The target is a bacterial acylphosphatase: MDLKVRKHIYFYGRVQGVGFRYYAVQKAGQLGLAGWVRNRYDGSVEMEVEGAETDIDQMILFLQNRTYIWIEDMRVKSMSLEGEYGFYEREDE

The starting binder is an antibody Fv: VH: QVQLVQSGAEVKKPGASVKVSCKAFGYNFTLQSMHWVRQAPGQGLEWVGWIFALSGVPNYAQKFQGRVTMTRDTSISTAYMELSRLRSDDTAVYYCARLMRPRGGFRGIDYWGQGTMVTVSS VL: DIQMTQSPSSVSASVGDRVTIACRASQSIDNYFNWYQQRPGKAPQLLIYAASSLYSGVPSRFSGSGSGTDFTLTINSLQPEDFATYYCQQNYEKIPTFGGGTKLEIK

In silico complex, binder last:
């Protein structure tokens, strides 16, 4: 039984200009995750993601294993479920 | 309150391996990278590599590729660096280190472990 | 790898002096550049990040300047605790590199 969670995540490292958002959208779609991803002015990538925690972890591992992406650290905050569908790129900050 | 506590000094013979531990306190170890830097006696600083604790994915400097293994155990907030086929020129103090939170996308090392002296001698 | 070249390798100076230390990167690294201080027997400490930003708790007598390939650290009105070795460092690449260090000695 997989409980759904929703997380607000900031990714730090080499995460912009390296296909991060593209791969996040593709993998989130495969895993049935909902939410959005965008670039921030400070060079980080911001995401909200909703689904089974194990699926969120699989997406993060997938992103870390891309040749040109490296994640050095993250900030993660739990938040209330929104019940939305689909995962998309949002306008940059 | 951030603290990095390393395992004790080691004396090794050439050809052996050493595994240094670094236990982290006062922050979310799992969500951050851990970096390893060494300094031979009387010499400068040299980056060995780093590992992102959540994924366990390491990144090694080319000089150490094939001889170094970086791992971690997130349940005890501990990172490990293992260096194999030791040579006398591997004699150094080995530091674990954490990066500051980024400011405008910029960062440096803000916390260092106390260092672990590894001596390789015949 | 990006090579970081520090000069001079050592400086002899007196308390109260103004000292400038240089570091050159082998290619442009924008402002992905840090300065560290290492006192004998201690781990290094961060002084300057982003080429010119003082890290928390660092005295204002320290300042950094430059961008791209040429960077400087300036210490105004040298204090006894400032006699140490100073390292520059790039973090533009996945694996950072340090300069060779500049030892600041009391005259």
């Amino acid at each position: 039984m997989d409980l759904k969670v929703r997380k607000h995540i900031y990714f730090y490292g080499r995460v912009q200009g390296v296909g991060f958002r593209y791969y996040a959208v593709q993998k989130a779609g495969q895993l049935g995750l909902a939410g959005w991803v965008r670039n921030r002015y400070d060079g980080s990538v911001e995401m909200e993601v909703e689904g089974a925690e194990t699926d969120i972890d699989q997406m993060i591992l997938f992103l870390q294993n891309r040749t040109y992406i490296w994640i050095e650290d993250m900030r993660v905050k739990s938040m209330s479920l929104e019940g939305e569908y689909g995962f998309y790129e949002r306008e940059d900050e | 309150q951030v603290q990095l506590v390393q395992s004790g000094a080691e004396v090794k013979k050439p050809g052996a391996s050493v595994k240094v531990s670094c236990k982290a306190f006062g922050y979310n170890f799992t969500l951050q990278s851990m970096h390893w830097v060494r300094q031979a006696p009387g010499q400068g600083l040299e980056w060995v590599g780093w590992i992102f604790a959540l994924s366990g994915v390491p990144n090694y400097a080319q000089k150490f590729q094939g001889r170094v293994t970086m791992t971690r155990d997130t349940s005890i907030s501990t990172a490990y660096m293992e260096l194999s086929r030791l040579r006398s020129d591997d004699t150094a103090v080995y530091y674990c280190a954490r990066l500051m939170r980024p400011r405008g996308g910029f960062r440096g090392i803000d916390y260092w472990g106390q260092g672990t002296m590894v001596t390789v001698s015949s | 790898d990006i090579q970081m070249t520090q000069s001079p390798s050592s400086v002899s100076a007196s308390v109260g002096d103004r000292v400038t230390i240089a570091c050159r990167a082998s290619q442009s690294i924008d402002n992905y550049f840090n300065w560290y201080q290492q006192r004998p027997g201690k781990a290094p400490q961060l002084l300057i990040y982003a080429a010119s930003s003082l890290y928390s708790g660092v005295p204002s007598r320290f300042s950094g300047s430059g961008s791209g390939t040429d960077f400087t650290l300036t210490i105004n009105s040298l204090q006894p605790e400032d006699f140490a070795t100073y390292y520059c460092q790039q973090n533009y690449e996945k694996i950072p590199t340090f300069g060779g260090g500049t030892k600041l000695e009391i005259k």

Numbering is sequential along each chain. Binder residues carry the label VH or VL, and unlabelled residues belong to the target. The site centres on a strand running from Glu72 to Val76, with Trp70 and Ile71 just before it. Nearby lie helical residues, including Asp57, Ile60 and Gln64, and the segment from Tyr12 to Arg14.

At the start, VH Leu31 and VH Ser33 form backbone hydrogen bonds with Met74 and Glu72, respectively. CDR-H2 covers Trp70 to Met74 and reaches the helix, while VH Arg107 forms salt bridges with Glu72 and Asp73. All structures and binding effects here are model predictions, and experiments might show otherwise. Each candidate is built from and compared with the incumbent, the best design so far.

## Candidate 1: VH 32

Mutating VH glutamine 32 to asparagine gives a predicted loss. The glutamine, in CDR-H1, rests against Asp73. Asparagine keeps the amide but is one carbon shorter and may not reach as well, although the candidate cannot be placed reliably enough to tell.

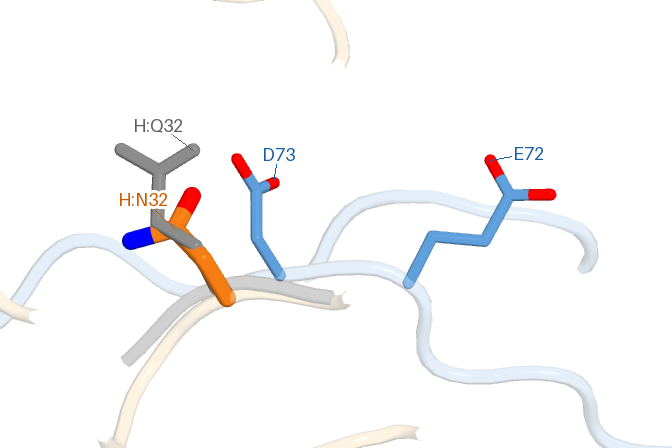
VH glutamine 32 (gray) to asparagine (orange), with target residues Glu72 and Asp73 in blue. Only one of the repeated predictions is pictured each time, with dashes for its possible hydrogen bonds; only those that persist from model to model count as bonds in the text.

## Candidate 2: VH 31 and VL 92

Combining VH leucine 31 to methionine with VL tyrosine 92 to glutamate produces a large predicted loss. In the incumbent, the leucine lies against Met74 and Val76, and the CDR-L3 tyrosine hydrogen-bonds to Arg14 through its backbone. The candidate's binding geometry is uncertain, and neither mutation can be singled out.

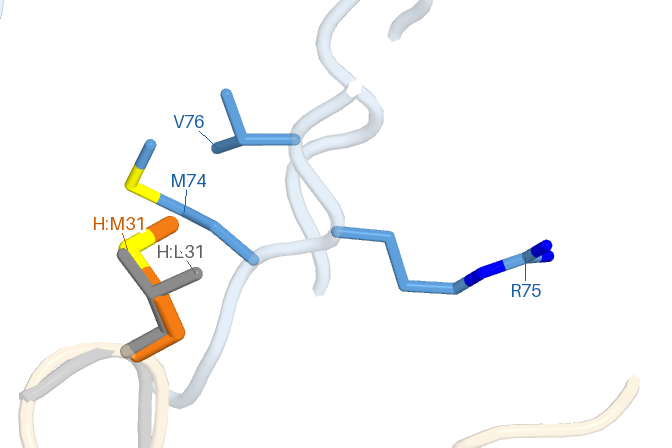
VH leucine 31 to methionine, overlaid on the incumbent's pose, with Met74, Arg75 and Val76.

## Candidate 3: VH 31 and VH 102

With VH leucine 31 to proline and VH proline 102 to isoleucine, the Fv is predicted to bind far more weakly. The original residues contact the central strand and Tyr12, respectively. Proline lacks an amide hydrogen and restricts the backbone, so adding one and removing another could reshape both loops, but no dependable structure is available to confirm this.

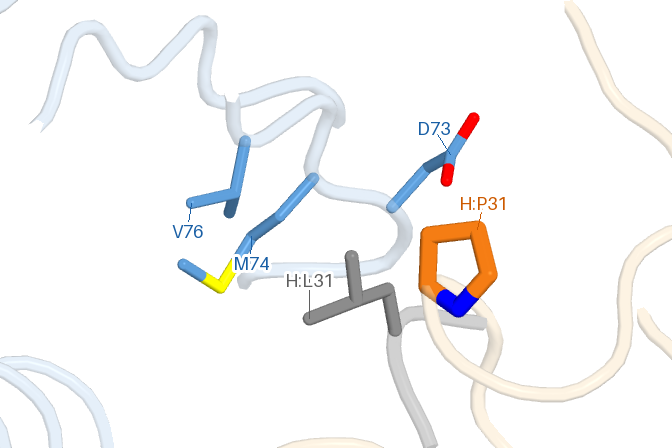
VH leucine 31 to proline, beside Asp73, Met74 and Val76.

## Candidate 4: VH 54 and VH 103

VH leucine 54 to tyrosine, together with VH arginine 103 to glycine, yields a large predicted gain, and this candidate becomes the incumbent. The CDR-H2 tyrosine preserves leucine's contacts with Ile60 and Met74 and adds a hydrogen bond to Asp57. A ring tipped with a hydroxyl plausibly suits this hydrophobic patch with an acidic rim.

In CDR-H3, the arginine has no stable partner and its replacement only grazes Asp42, while VH Gly105 loses its backbone hydrogen bond to that residue. The tyrosine offers the clearer explanation, but either mutation may contribute.

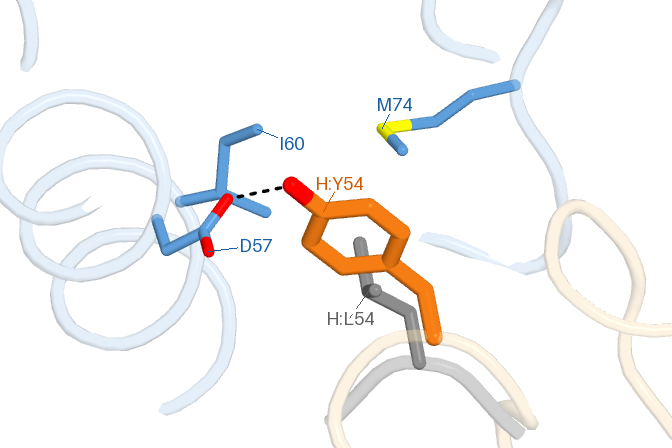
VH leucine 54 to tyrosine, with Asp57, Ile60 and Met74.

## Candidate 5: VH 54 and VL 32

The pairing of VH tyrosine 54 to aspartate and VL tyrosine 32 to phenylalanine underperforms heavily in silico. Aspartate removes the ring from Ile60 and Met74 and would bring negative charge toward Asp57. The VL mutation removes a hydroxyl from a residue that only brushes Arg14. Lost packing and repulsion are plausible causes, though the mutations are not separated and the candidate's placement is unreliable.

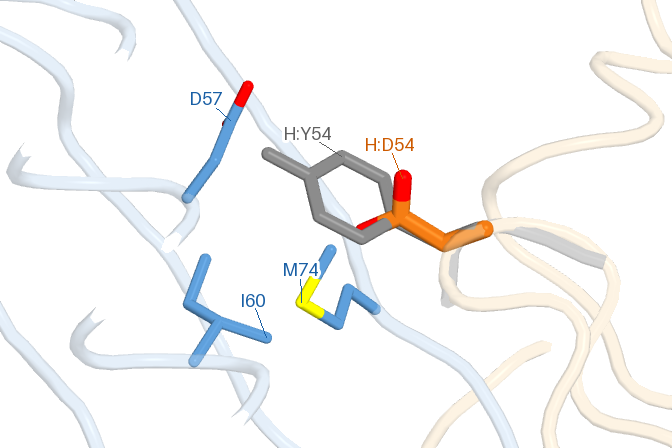
VH tyrosine 54 to aspartate, overlaid on the incumbent's pose, with Asp57, Ile60 and Met74.

## Candidate 6: VL 32 and VL 91

A candidate carrying VL tyrosine 32 to asparagine and VL asparagine 91 to aspartate is predicted to bind more tightly, and both mutations are kept. The old residues have marginal contact with Arg14, and neither replacement engages the target consistently.

Elsewhere, an unfavorable approach between VH Arg101 and Arg75 disappears, but so do the contact of VH Phe52 with Gln64 and the salt bridge from VH Arg107 to Asp73. Relief of repulsion may help, although these mixed changes do not clearly explain the gain.

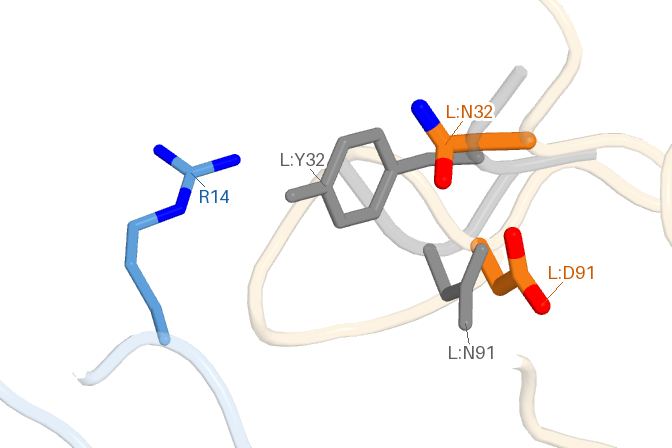
VL tyrosine 32 to asparagine and VL asparagine 91 to aspartate, with Arg14.

## Candidate 7: VH 99

Changing VH leucine 99 to methionine brings a predicted gain and is carried forward. Both side chains sit against Glu72 from the base of CDR-H3, and VH Ser55 now gains contact with Gln64. The flexible, unbranched methionine may fit this space more comfortably.

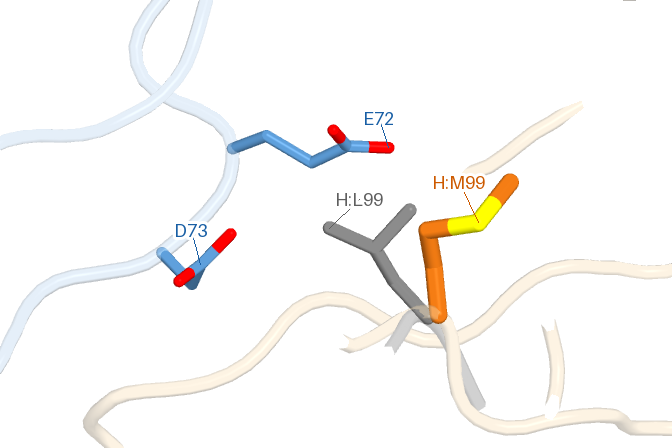
VH leucine 99 to methionine, near Glu72 and Asp73.

## Candidate 8: VH 107 and VL 93

VH arginine 107 to tyrosine plus VL glutamate 93 to lysine causes a large predicted loss. The arginine contacts Trp70 and forms a salt bridge with Glu72. Tyrosine instead lies against Tyr12, Gly13, Glu72 and Asp73, hydrogen-bonding to Asp73 and the Gly13 backbone. VL position 93 stays at the fringe of Trp70.

Glu72 also loses its hydrogen bond with VH His35, its salt bridge with VH Arg101 and its contact with VH Met99, and now has the acidic VL Asp91 nearby. Stripping a carboxylate of its partners probably outweighs the new contacts, though the VL charge reversal may also matter.

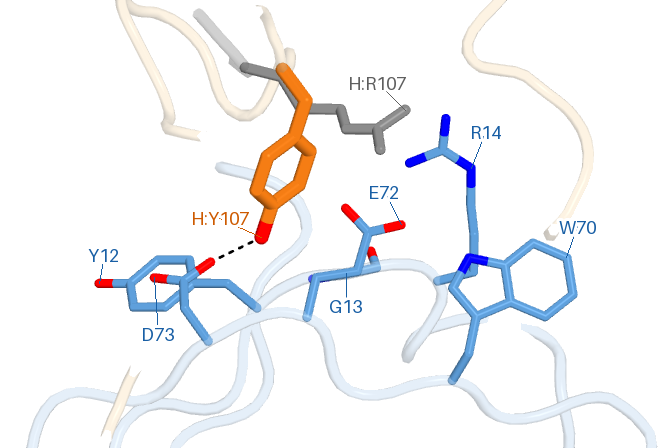
VH arginine 107 to tyrosine, among Tyr12, Gly13, Arg14, Trp70, Glu72 and Asp73.

## Candidate 9: VH 31

On its own, VH leucine 31 to glycine sharply weakens predicted binding. The backbone hydrogen bond with Met74 survives, but the packing against Met74 and Val76 is gone. This suggests that covering these hydrophobic residues matters in its own right, and glycine may also loosen the loop.

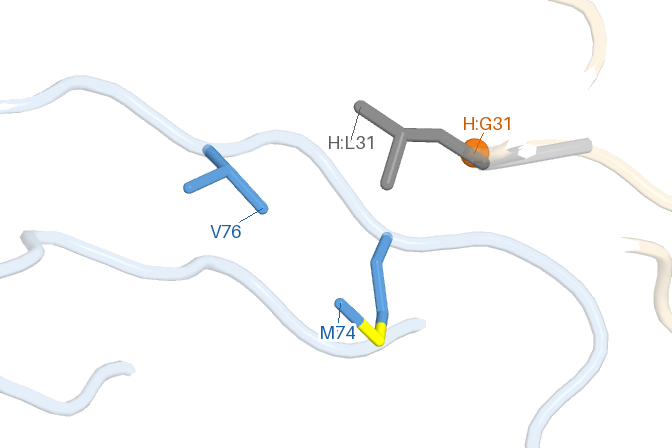
VH leucine 31 to glycine, with Met74 and Val76.

## Candidate 10: VL 92 and VL 93

With VL tyrosine 92 to arginine and VL glutamate 93 to threonine, the candidate underperforms in silico. At VL position 92, the backbone hydrogen bond to Arg14 gives way to a glancing contact, while its neighbor still only skims Trp70. Both mutations make CDR-L3 more positive, which may be unwelcome near Arg14.

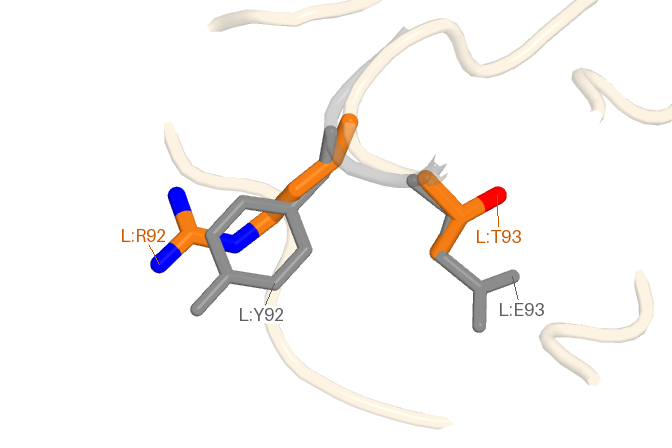
VL tyrosine 92 to arginine and VL glutamate 93 to threonine, with no target residue close enough to draw.

## Candidate 11: VH 31 and VL 31

VH leucine 31 to glycine, now joined by VL asparagine 31 to lysine, gives a large predicted loss. The glycine again keeps only the backbone bond to Met74, and contacts from VH Ser55 to Gln64 and VH Met99 to Glu72 lapse. Neither residue at VL position 31 engages the target steadily, and the glycine by itself already produces a loss of this class.

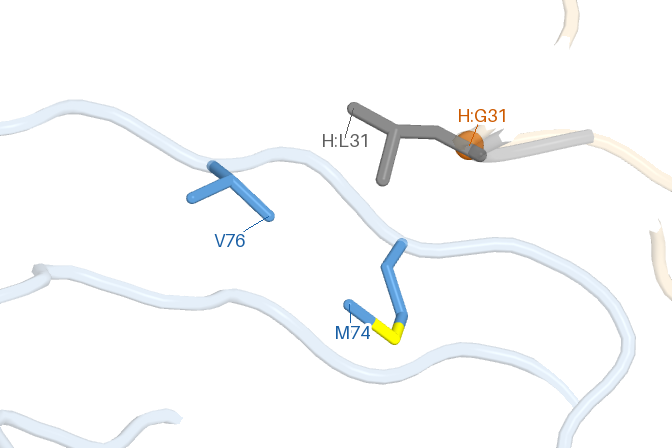
VH leucine 31 to glycine in this double mutant, beside Met74 and Val76.

## Candidate 12: VL 93

The single mutation of VL glutamate 93 to threonine leaves the Fv predicted to bind more weakly. Either residue makes only faint contact with Trp70, but VH Arg107 loses its packing against that tryptophan. The glutamate may therefore act indirectly, helping to position neighboring side chains.

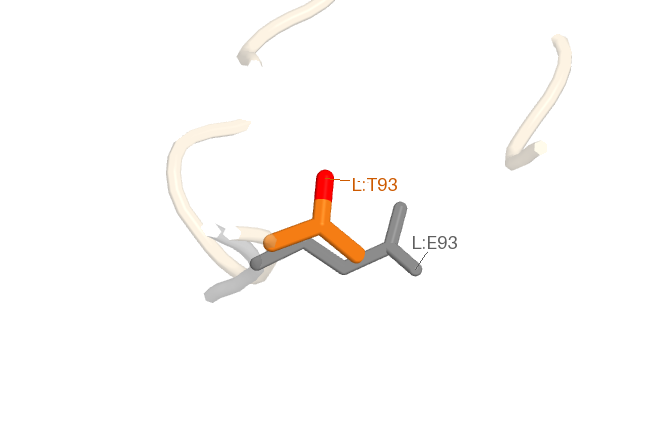
VL glutamate 93 to threonine, with no target residue within drawing range.

## Candidate 13: VH 55

Mutating VH serine 55 to leucine results in a large predicted loss. The serine sits against Gln64, whereas leucine contacts Ile60 and Leu61, and VH Tyr54 gains packing with Asp57. These seemingly favorable contacts do not explain the result. The CDR-H2 turn may simply accommodate a small polar residue better.

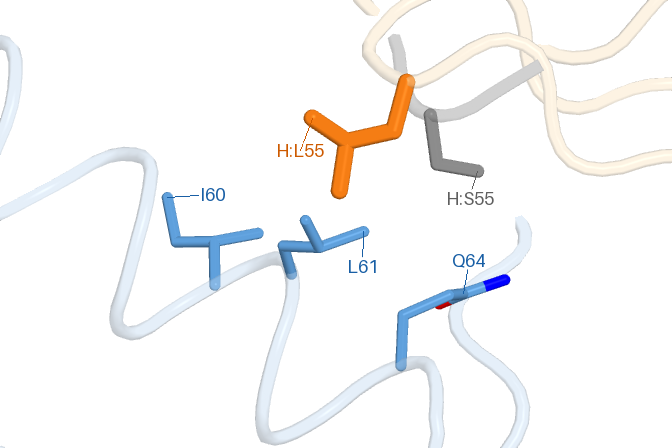
VH serine 55 to leucine, with Ile60, Leu61 and Gln64.

## Candidate 14: VH 31 and VL 93

Together, VH leucine 31 to glycine and VL glutamate 93 to threonine underperform by a wide margin in silico, consistent with their separate losses. The leucine's hydrophobic contacts vanish, and VL position 93 remains peripheral to Trp70. VH Gln32 and VH Ser33 gain interactions with Asp73, and VH Arg107 settles against Glu72. These apparently cannot compensate, particularly as Glu72 loses VH His35 and VH Met99, and Gln64 loses VH Ser55.

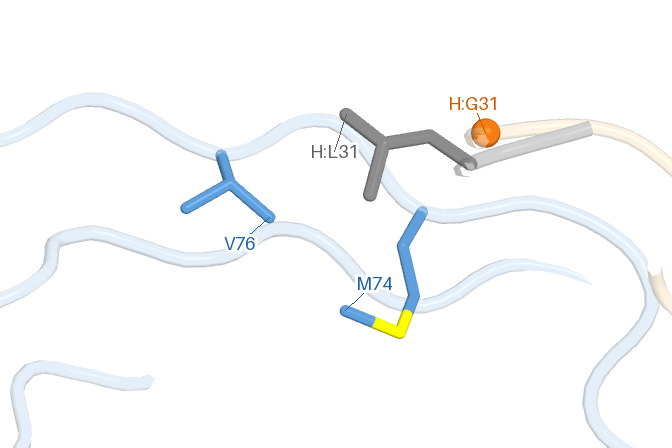
VH leucine 31 to glycine in this candidate, shown with Met74 and Val76.

## Candidate 15: VH 31 and VH 57

Introducing VH leucine 31 to tryptophan alongside VH valine 57 to phenylalanine leads to a predicted loss. The tryptophan retains the interactions with Met74 and Val76, and the phenylalanine still meets Gln64. VH Gln32 gains contact with Asp73, VH Ser55 trades packing for a hydrogen bond to Gln64, and VH Met99 loses Glu72. The larger rings find no new partners, and either may shift the fit.

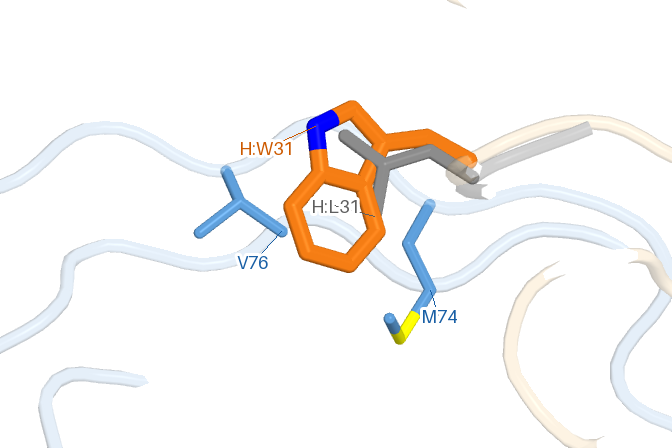
VH leucine 31 to tryptophan, with Met74 and Val76.

## Candidate 16: VL 33

VL phenylalanine 33 to leucine is predicted to weaken binding. Neither residue has a lasting target contact, yet the interactions of VL Tyr92 with Arg14 and VH Met99 with Glu72 disappear, and VH Arg107 shifts its packing from Trp70 to Glu72. The phenylalanine probably supports the binding loops from within the antibody.

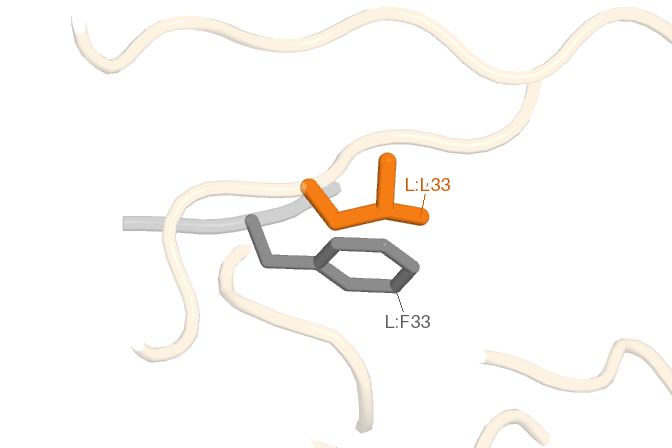
VL phenylalanine 33 to leucine, with no target residue near enough to show.

## The resulting design and the target's preferences

Candidate 7 is the best design overall, with a large predicted gain over the start and a confidently modelled interface. It carries VH leucine 54 to tyrosine, VH leucine 99 to methionine, VH arginine 103 to glycine, VL tyrosine 32 to asparagine and VL asparagine 91 to aspartate.

Its sequence is: VH: QVQLVQSGAEVKKPGASVKVSCKAFGYNFTLQSMHWVRQAPGQGLEWVGWIFAYSGVPNYAQKFQGRVTMTRDTSISTAYMELSRLRSDDTAVYYCARMMRPGGGFRGIDYWGQGTMVTVSS VL: DIQMTQSPSSVSASVGDRVTIACRASQSIDNNFNWYQQRPGKAPQLLIYAASSLYSGVPSRFSGSGSGTDFTLTINSLQPEDFATYYCQQDYEKIPTFGGGTKLEIK

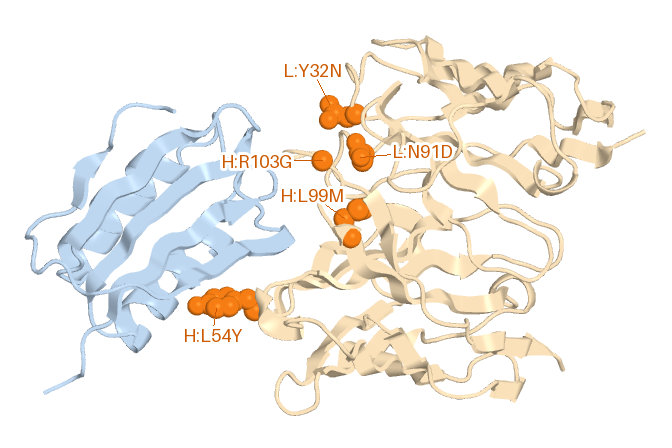
The whole final complex, with the target pale blue, the binder pale orange and side chains that differ from the start as orange spheres.

The predictions favor a binder that pairs with the target strand through the backbones of VH Leu31 and VH Ser33, with a medium-sized hydrophobic side chain at VH position 31 covering Met74 and Val76. They also favor surrounding Glu72 with partners: positive charges from VH Arg101 and VH Arg107, a hydrogen bond from VH His35 and flexible packing from VH Met99.

In the preferred model, the aromatic VH Trp50 and VH Phe52 cover Trp70 to Met74, and VH Tyr54 combines hydrophobic contact with a hydrogen bond to Asp57. The small VH Ser55 and VH Val57 meet Gln64, while VL Tyr92 and VL Lys94 engage Arg14 and Trp70, respectively. VH Gln32, VL Phe33 and VL Glu93 appear worth keeping despite little or no direct contact.

The predictions disfavor removing the side chain at VH position 31 or placing leucine at VH position 55. Less certainly, since the evidence comes from paired mutations, they argue against an acid at VH position 54, added positive charge in CDR-L3 and the loss of VH Arg107. Extra contacts are not expected to help when they cost Glu72 its partners.